# Helices against GroES: reading a minibinder interface

## Helix 3, helix 4 and the surface beneath them

We start with a 66-residue minibinder that lays its third and fourth helices against the co-chaperonin GroES from Campylobacterales.

Here is the target: MKFTPLGERVLIQRLEEDTKTSSGIIIPDNVKEKPLMGKIEALGEKATKECPALKKDQVVMFEKYKGSEVKLDNEEYIVLEVEDILGIIEK

And here is the starting binder: SSEVVKKLRKYAEQGDIEKVIEVLDNFFKKNPEFANILATTYDLLKKRKKKKLVRKMIKVIEVFYS

Backbone model:
């Protein structure tokens, strides 16, 4: 199934907490409210315009409990607004 | 809880986003890895000047800076 976010939104495939990035970055266990990591699968046109540094296939850190969960082809995804992306972990 | 986080909280509470940006610029010079991680949120902060974006940046700094 193909999903294209609208507006300033991105589609992210969530990564498991224990998944290491290619850079080896791991969020410390002692963080009380850990942010999540995910891979960008699609970007809305306004998201690309507002945040030209965001690209498909990047690994990003994002806010826990934000966005809308979507299940596509038996895989879990999240639709987020760009303001809920905290940082770029892998380019 | 670093001095940079205390300054960011203080200026954000006061609504002084220009001083927040000055503190962040100095912080990024000393810690260039954070400039890359926070690049998108920093660009949005400069465009939108929202206190909420400062709090998101503090969250990242508190996770990785210590």
């Amino acid at each position: 199934m193909k999903f294209t976010p609208l507006g300033e939104r991105v589609l992210i495939q969530r990564l498991e907490e224990d998944t290491k990035t290619s850079s080896g970055i791991i969020i410390p266990d002692n963080v009380k409210e850990k942010p999540l990591m995910g891979k960008i699968e699609a970007l809305g046109e306004k998201a690309t315009k507002e945040c030209p540094a965001l690209k498909k296939d990047q690994v990003v850190m994002f806010e826990k409990y934000k966005g809308s969960e979507v299940k596509l082809d038996n895989e879990e995804y999240i639709v987020l607004e760009v303001e809920d992306i905290l940082g770029i972990i892998e380019k | 809880s670093s001095e940079v986080v205390k300054k960011l909280r203080k200026y954000a509470e006061q609504g002084d986003i220009e001083k927040v940006i000055e503190v962040l610029d100095n912080f990024f010079k000393k810690n260039p890895e954070f400039a890359n991680i926070l690049a998108t949120t920093y660009d949005l902060l400069k465009k939108r000047k929202k206190k909420k974006l400062v709090r998101k940046m503090i969250k990242v700094i508190e996770v990785f800076y210590s």

Every structure and binding effect we discuss is computed rather than measured, so any of them may be mistaken.

On helix 3, the binder's I37 makes a backbone-to-backbone hydrogen bond with I88, in a target strand. Binder residues T40 and L44 cover a hydrophobic patch formed by target C51, L54 and V82. Around the connecting loop, binder R48 and K50 face an acidic group of target residues: E8, E50 and E83. Helix 4 then brings V60 against target L86, and F64 against target I25 and M61.

Each design mutates the best binder so far, which I'll call the template, and is compared with it.

## Along helix 4

Take K56->N. The binder's lysine forms salt bridges with target E63 and D84, lies against E83 and L86, and hydrogen-bonds to the E83 backbone. If we introduce this mutation, binding is predicted to improve, and the design becomes our template.

Asparagine keeps the backbone hydrogen bond and the L86 contact. Binder K59 now rests on target E63, and binder K52 pairs with target D84, although it also nears the like-charged target K66. Perhaps a compact polar residue fits better here, with its neighbours tending to the acids.

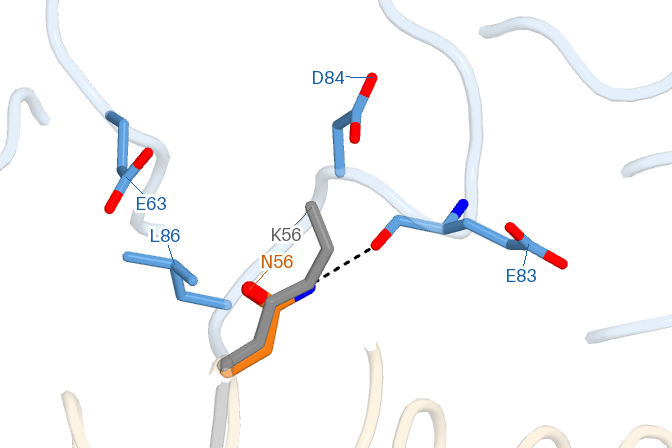
K56->N beside target E63, E83, D84 and L86, with the old side chain gray, the new one orange and target residues blue. Only one of the repeated predictions is pictured each time, with dashes for its possible hydrogen bonds; some don't hold up in repeat predictions, and the text doesn't count them.

A turn along, we have V60->K, at a valine that sits on target M61 and L86. According to the prediction, this variant binds far worse than the template. It has no reliable placement on the target, so we cannot read new contacts. The likely trouble is the cost of burying a charge against hydrophobic side chains.

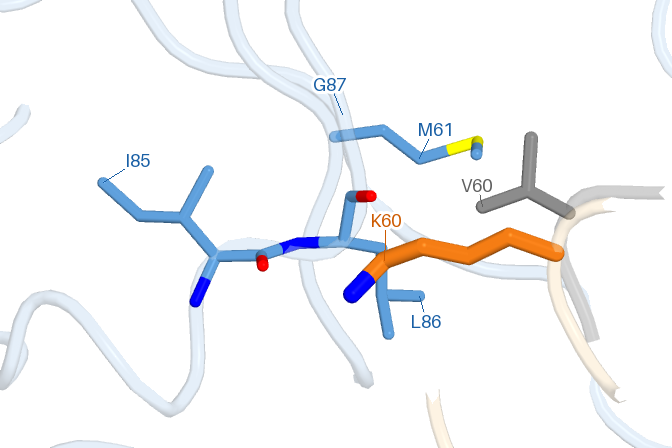
V60->K, laid onto the earlier design's pose, with target M61, I85, L86 and G87.

Now consider V63->R, where the valine only grazes target P28. Following this mutation, the binder is expected to bind about as strongly as before. Arginine does reach target P35, but that contact apparently brings no net benefit, and the template keeps its valine.

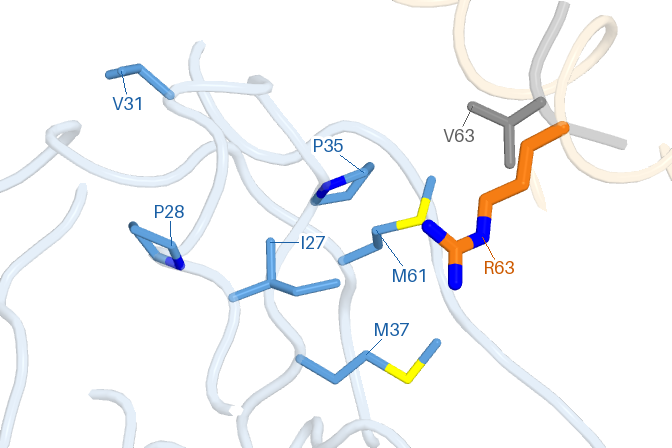
V63->R among target I27, P28, V31, P35, M37 and M61.

## Facing the acidic patch

R48->K swaps one positive residue for another. The arginine forms salt bridges with target E8, E50 and E83, and also leans on E83. In the model, the mutation appears to impair binding.

Lysine still pairs with E8 and E83, but gives up the packing and the E50 bridge, and binder K47 loses its own bridge to E50. Arginine's longer reach and broad guanidinium group probably span these acids better, so charge alone seems insufficient.

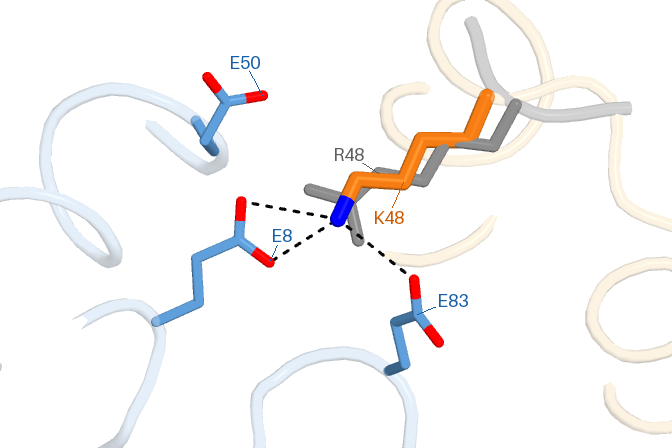
R48->K with target E8, E50 and E83.

The same mutation returns in R48->K/N56->R/V63->A. In the template, R48 bridges those acids, N56 holds the target's E83 backbone and touches L86, and V63 brushes target P28. This variant looks, computationally, like a far worse binder than the template. No dependable bound arrangement emerges. The lysine was unfavorable alone, but we cannot divide the further loss among the mutations.

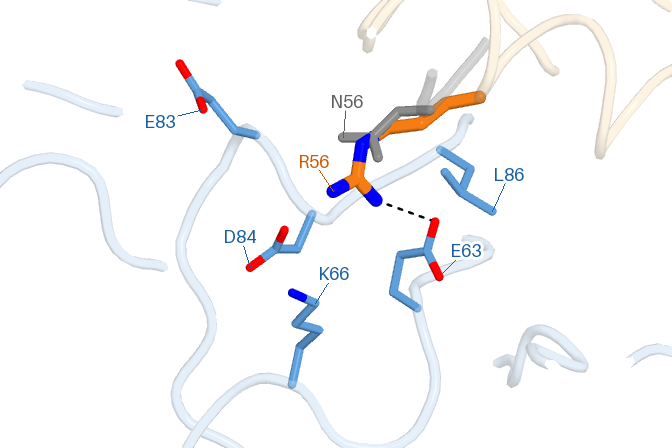
N56->R, from the combined design, with target E63, K66, E83, D84 and L86.

## The hydrophobic patch and the interface edges

Next comes N36->Y/T40->V/V63->Y. Binder N36 and V63 make only glancing contact, with target I88 and P28 respectively, while T40 sits on target C51 and L54. If these mutations go in together, predicted binding improves, and we carry them all forward.

Y36 lies against target I88 and K91. V40 keeps the threonine's partners and adds I88, and Y63 reaches target P35 and M61. Broader coverage of nonpolar surface is a plausible explanation, though no single mutation can claim the credit.

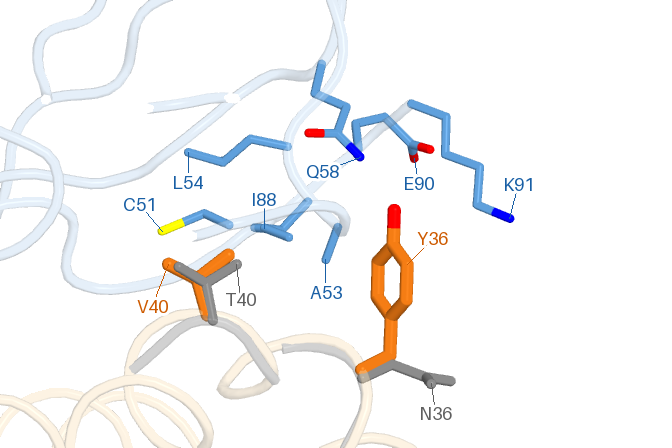
T40->V and N36->Y with target C51, A53, L54, Q58, I88, E90 and K91.

## The loop and its flanking helices

In the binder's loop, K50->I replaces a lysine that rests on target E83 and forms a salt bridge with it. The prediction has this variant binding worse than the template. Isoleucine hardly reaches E83, and although binder K52 picks up a bridge to that glutamate, it seems not to compensate. An acidic partner probably has little to offer a branched hydrocarbon.

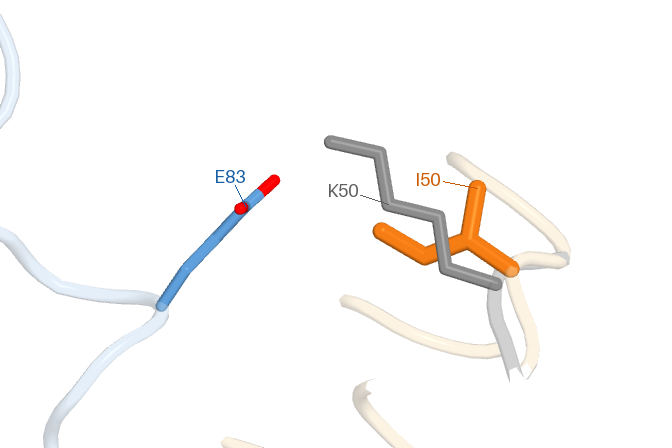
K50->I beside target E83.

Back on helix 3, we come to T41->P. The threonine hydrogen-bonds to the target backbone at I85 and L86. Following the mutation, the binder is predicted to bind more strongly, and this is our new template.

Proline trades those hydrogen bonds for packing against L86, while binder K52 gains a salt bridge with target E83. Proline usually sits uneasily in a helix, but here its compact ring may fit the target well enough to pay for that. Remember, too, that a hydroxyl must shed water to form a buried hydrogen bond, so its net contribution can be small.

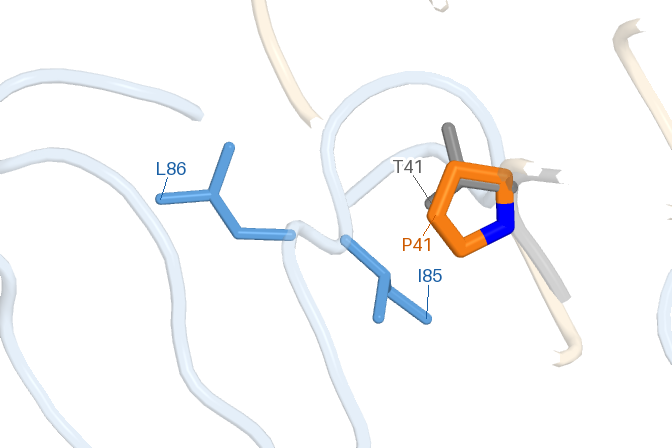
T41->P with target I85 and L86.

What about K52->A? This binder lysine now lies on target E83 and bridges to E83 and D84, while staying close to the positive target K66. The mutation appears to have essentially no effect on computed binding. Alanine makes no lasting contact, so we may be removing attraction and repulsion in similar measure. The template keeps K52.

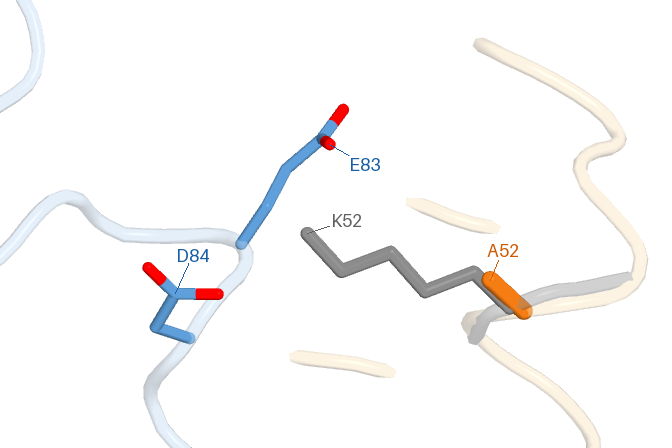
K52->A with target E83 and D84.

## The contact face of helix 3

L44->I rearranges a side chain that nestles against target C51, V82 and E83. In the prediction, this variant looks like a worse binder than the template.

Isoleucine touches the same residues, so the local contacts don't explain the result. Elsewhere, binder Y36 loses its hydrogen bond to the target's K91 backbone, and binder L53 and V60 come away from target E83 and M61 respectively. Branching nearer the backbone may shift how the whole binder sits.

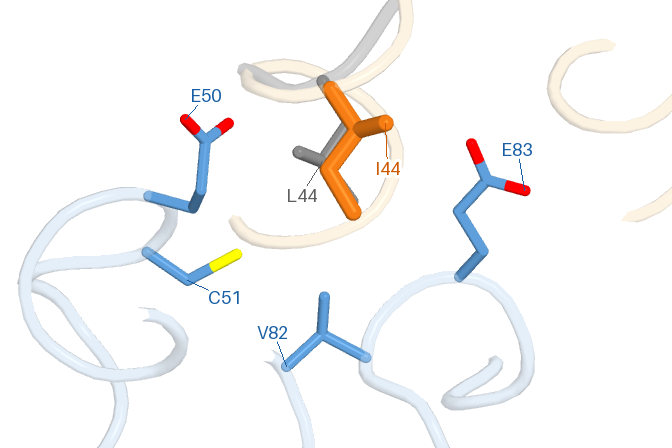
L44->I with target E50, C51, V82 and E83.

With V40->F, we enlarge a valine that in this template contacts target C51, L54, I85 and I88. If phenylalanine goes in, binding is expected to weaken.

The ring keeps those partners and adds target V82, and binder Y63 gains a hydrogen bond to the target's E33 backbone. But binder Y36 loses its packing on I88 and its hydrogen bonds to the backbone of target E90 and K91. A large residue can apparently gain contacts at a neighbour's expense.

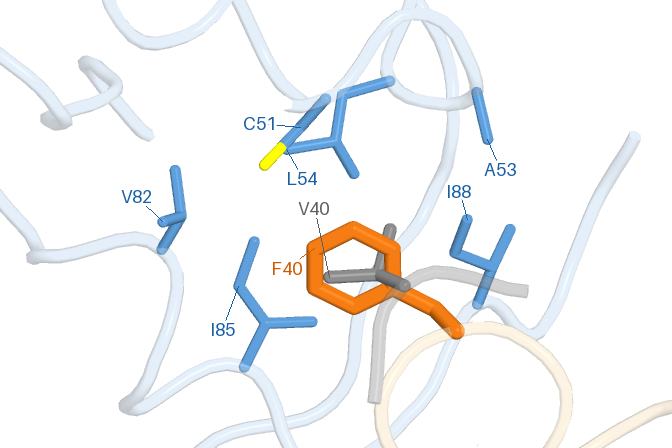
V40->F among target C51, A53, L54, V82, I85 and I88.

## Backbone contacts and the rim

I37->Q/R48->P/N56->E involves both helices. Binder I37 pairs its backbone with target I88, R48 engages the acidic patch, and N56 meets target L86 and the E83 backbone. According to the calculation, this variant binds far worse than the template.

The model cannot place it with confidence. Proline removes the arginine's charge and could distort the helix, while glutamate brings negative charge toward target E83 and D84. Both are reasonable suspects, but we cannot separate them from the glutamine.

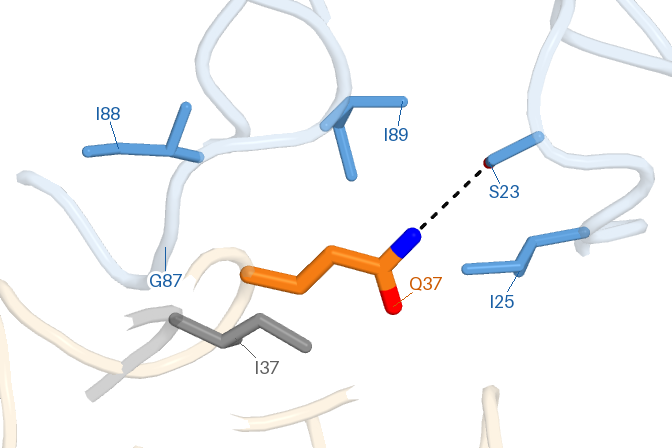
I37->Q, from the combined design, with target S23, I25, G87, I88 and I89.

Now take Y36->Q/N56->M/Y63->E. Binder Y36 lies on target I88 and K91 and hydrogen-bonds to the E90 and K91 backbone. N56 holds target E83 and L86 as before, and Y63 rests on target P35. Following these mutations, the modelled binder binds more weakly.

Glutamine only skims I88 and K91, and the new glutamate finds no stable partner. Methionine touches target D84 and L86 but lacks the backbone hydrogen bond, and binder L53 leaves target E83. Losing the aromatic surfaces, that hydrogen bond, or both could account for the decline.

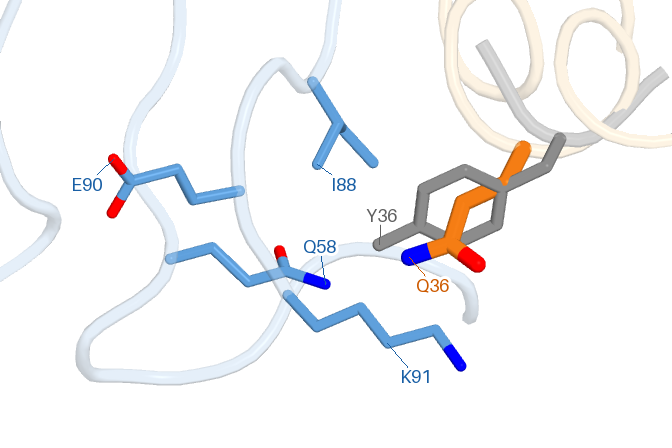
Y36->Q, from the combined design, with target Q58, I88, E90 and K91.

A39->W puts a large ring where the binder's alanine scarcely meets target A53. It appears to leave predicted binding about where it was, so we keep alanine. Tryptophan settles on A53, while binder Y36 exchanges its hydrogen bonds to the target backbone for one to target Q58, and binder V60 loses target M61. The gains and losses may simply cancel.

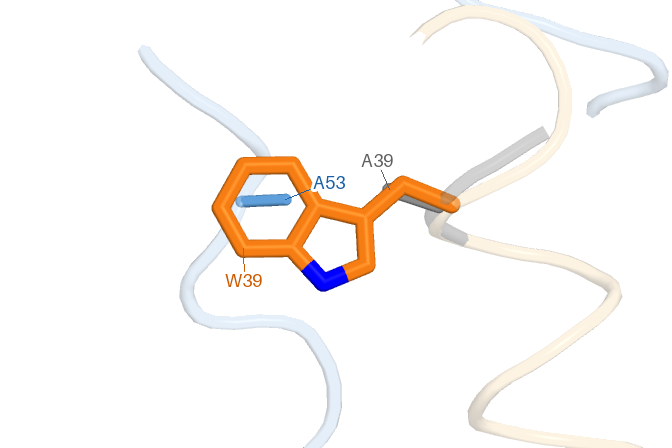
A39->W beside target A53.

## Across the helices and the loop

Consider L44->Y/K52->N/F64->L. Binder L44 sits on target C51, V82 and E83, K52 pairs with target E83 and D84, and F64 now covers target M61 and I89. In the model, this looks like a far worse binder than the template.

Tyrosine keeps the leucine's partners and adds a hydrogen bond to target E8. However, N52 has no persistent contact, and L64 hardly reaches M61 and I89. Binder R48 also loses its bridge to target E50, and both R48 and K50 stop packing on target E83. Since alanine was tolerated at 52, crowding at 44 or lost coverage at 64 seems more likely, though neither is isolated.

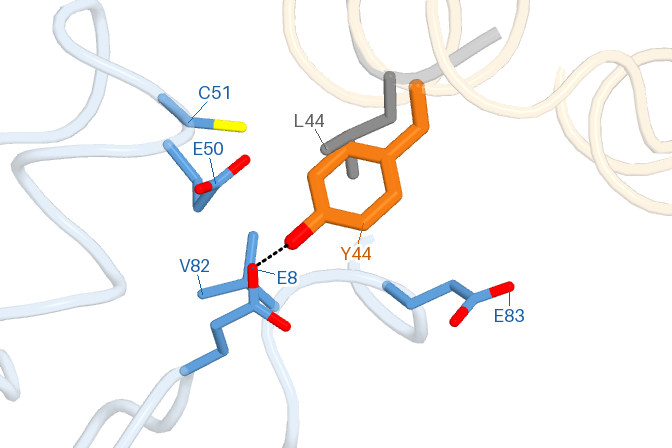
L44->Y, from the combined design, with target E8, E50, C51, V82 and E83.

In L38->F/R48->K/E62->R, we change a leucine that grazes target L86, the arginine at the acidic patch, and a glutamate with no consistent target contact. If we introduce this set, binding is predicted to weaken greatly.

F38 still only grazes L86, R62 remains unengaged, and K48 again misses target E50. Binder L53, V60 and F64 lose contact with target E83, M61 and I89 respectively. The lysine probably contributes, but contacts at the mutated positions don't explain the size of the drop.

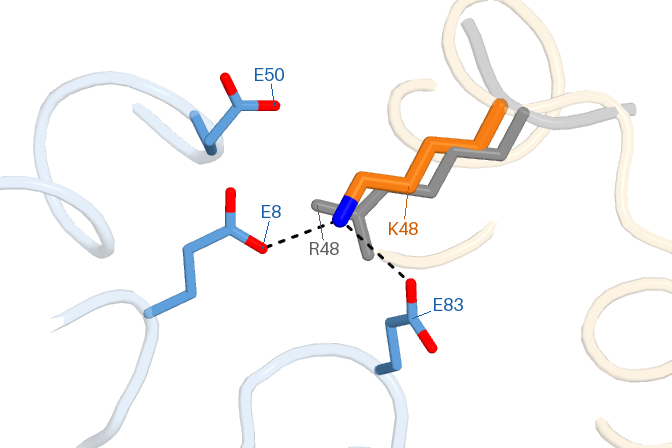
R48->K, from the combined design, with target E8, E50 and E83.

Y36->E/P41->T/K50->R changes the tyrosine lying along target I88, E90 and K91, the proline on target L86, and the lysine paired with target E83. According to the prediction, this variant binds worse than the template.

Glutamate forms a salt bridge with K91 in place of the tyrosine's packing and hydrogen bonds. Threonine bonds to the target's I85 backbone, and arginine preserves the E83 interactions, although binder K52 loses its bridge there. Undoing the favorable proline probably costs something, and removing the tyrosine may too.

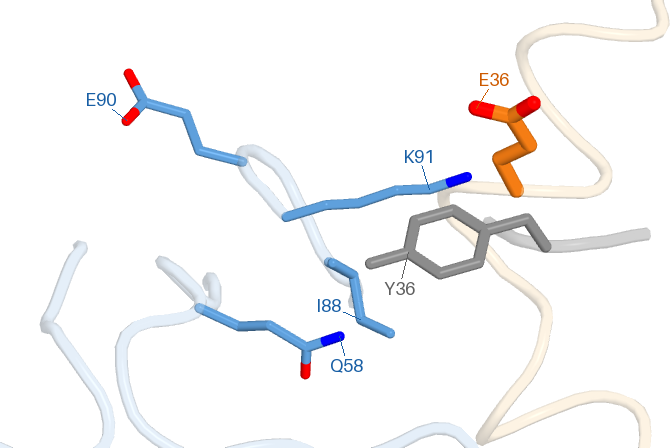
Y36->E, from the combined design, with target Q58, I88, E90 and K91.

## The whole interface

The best design of the series carries N36->Y/T40->V/T41->P/K56->N/V63->Y. It is predicted to bind far better than the start, and its interface is modelled with confidence.

Here is its sequence: SSEVVKKLRKYAEQGDIEKVIEVLDNFFKKNPEFAYILAVPYDLLKKRKKKKLVRNMIKVIEYFYS

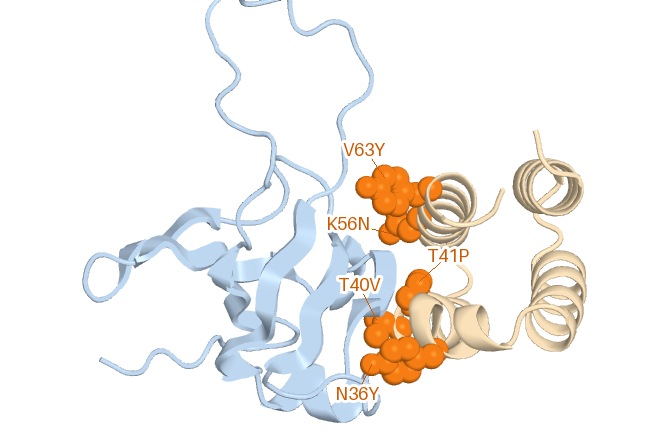
The final complex, with the target pale blue, the binder pale orange and side chains that differ from the start as orange spheres.

So what does this target want from a binder? On helix 3, the predictions favor closely fitted nonpolar residues: V40 and L44 over the patch around target C51, and P41 on target L86, beside the backbone pairing of binder I37 with target I88. Facing the target's acids, they favor arginine at 48 and a positive residue at 50.

On helix 4, they favor a small hydrogen-bonding N56 and a hydrophobic V60, with F64 covering target M61 and I89. Tyrosines at binder positions 36 and 63 complete the edges, although the evidence for these aromatic residues comes only from combined mutations. Positions 39 and 52 seem more forgiving.

The predictions argue against a charge at binder position 60, a bulky ring at 40, and isoleucine at 50. They also warn us about swaps that seem conservative: isoleucine at 44 and lysine at 48 each keep the chemical class, yet each lowers predicted binding. On this surface, shape and reach appear to matter along with charge and hydrophobicity.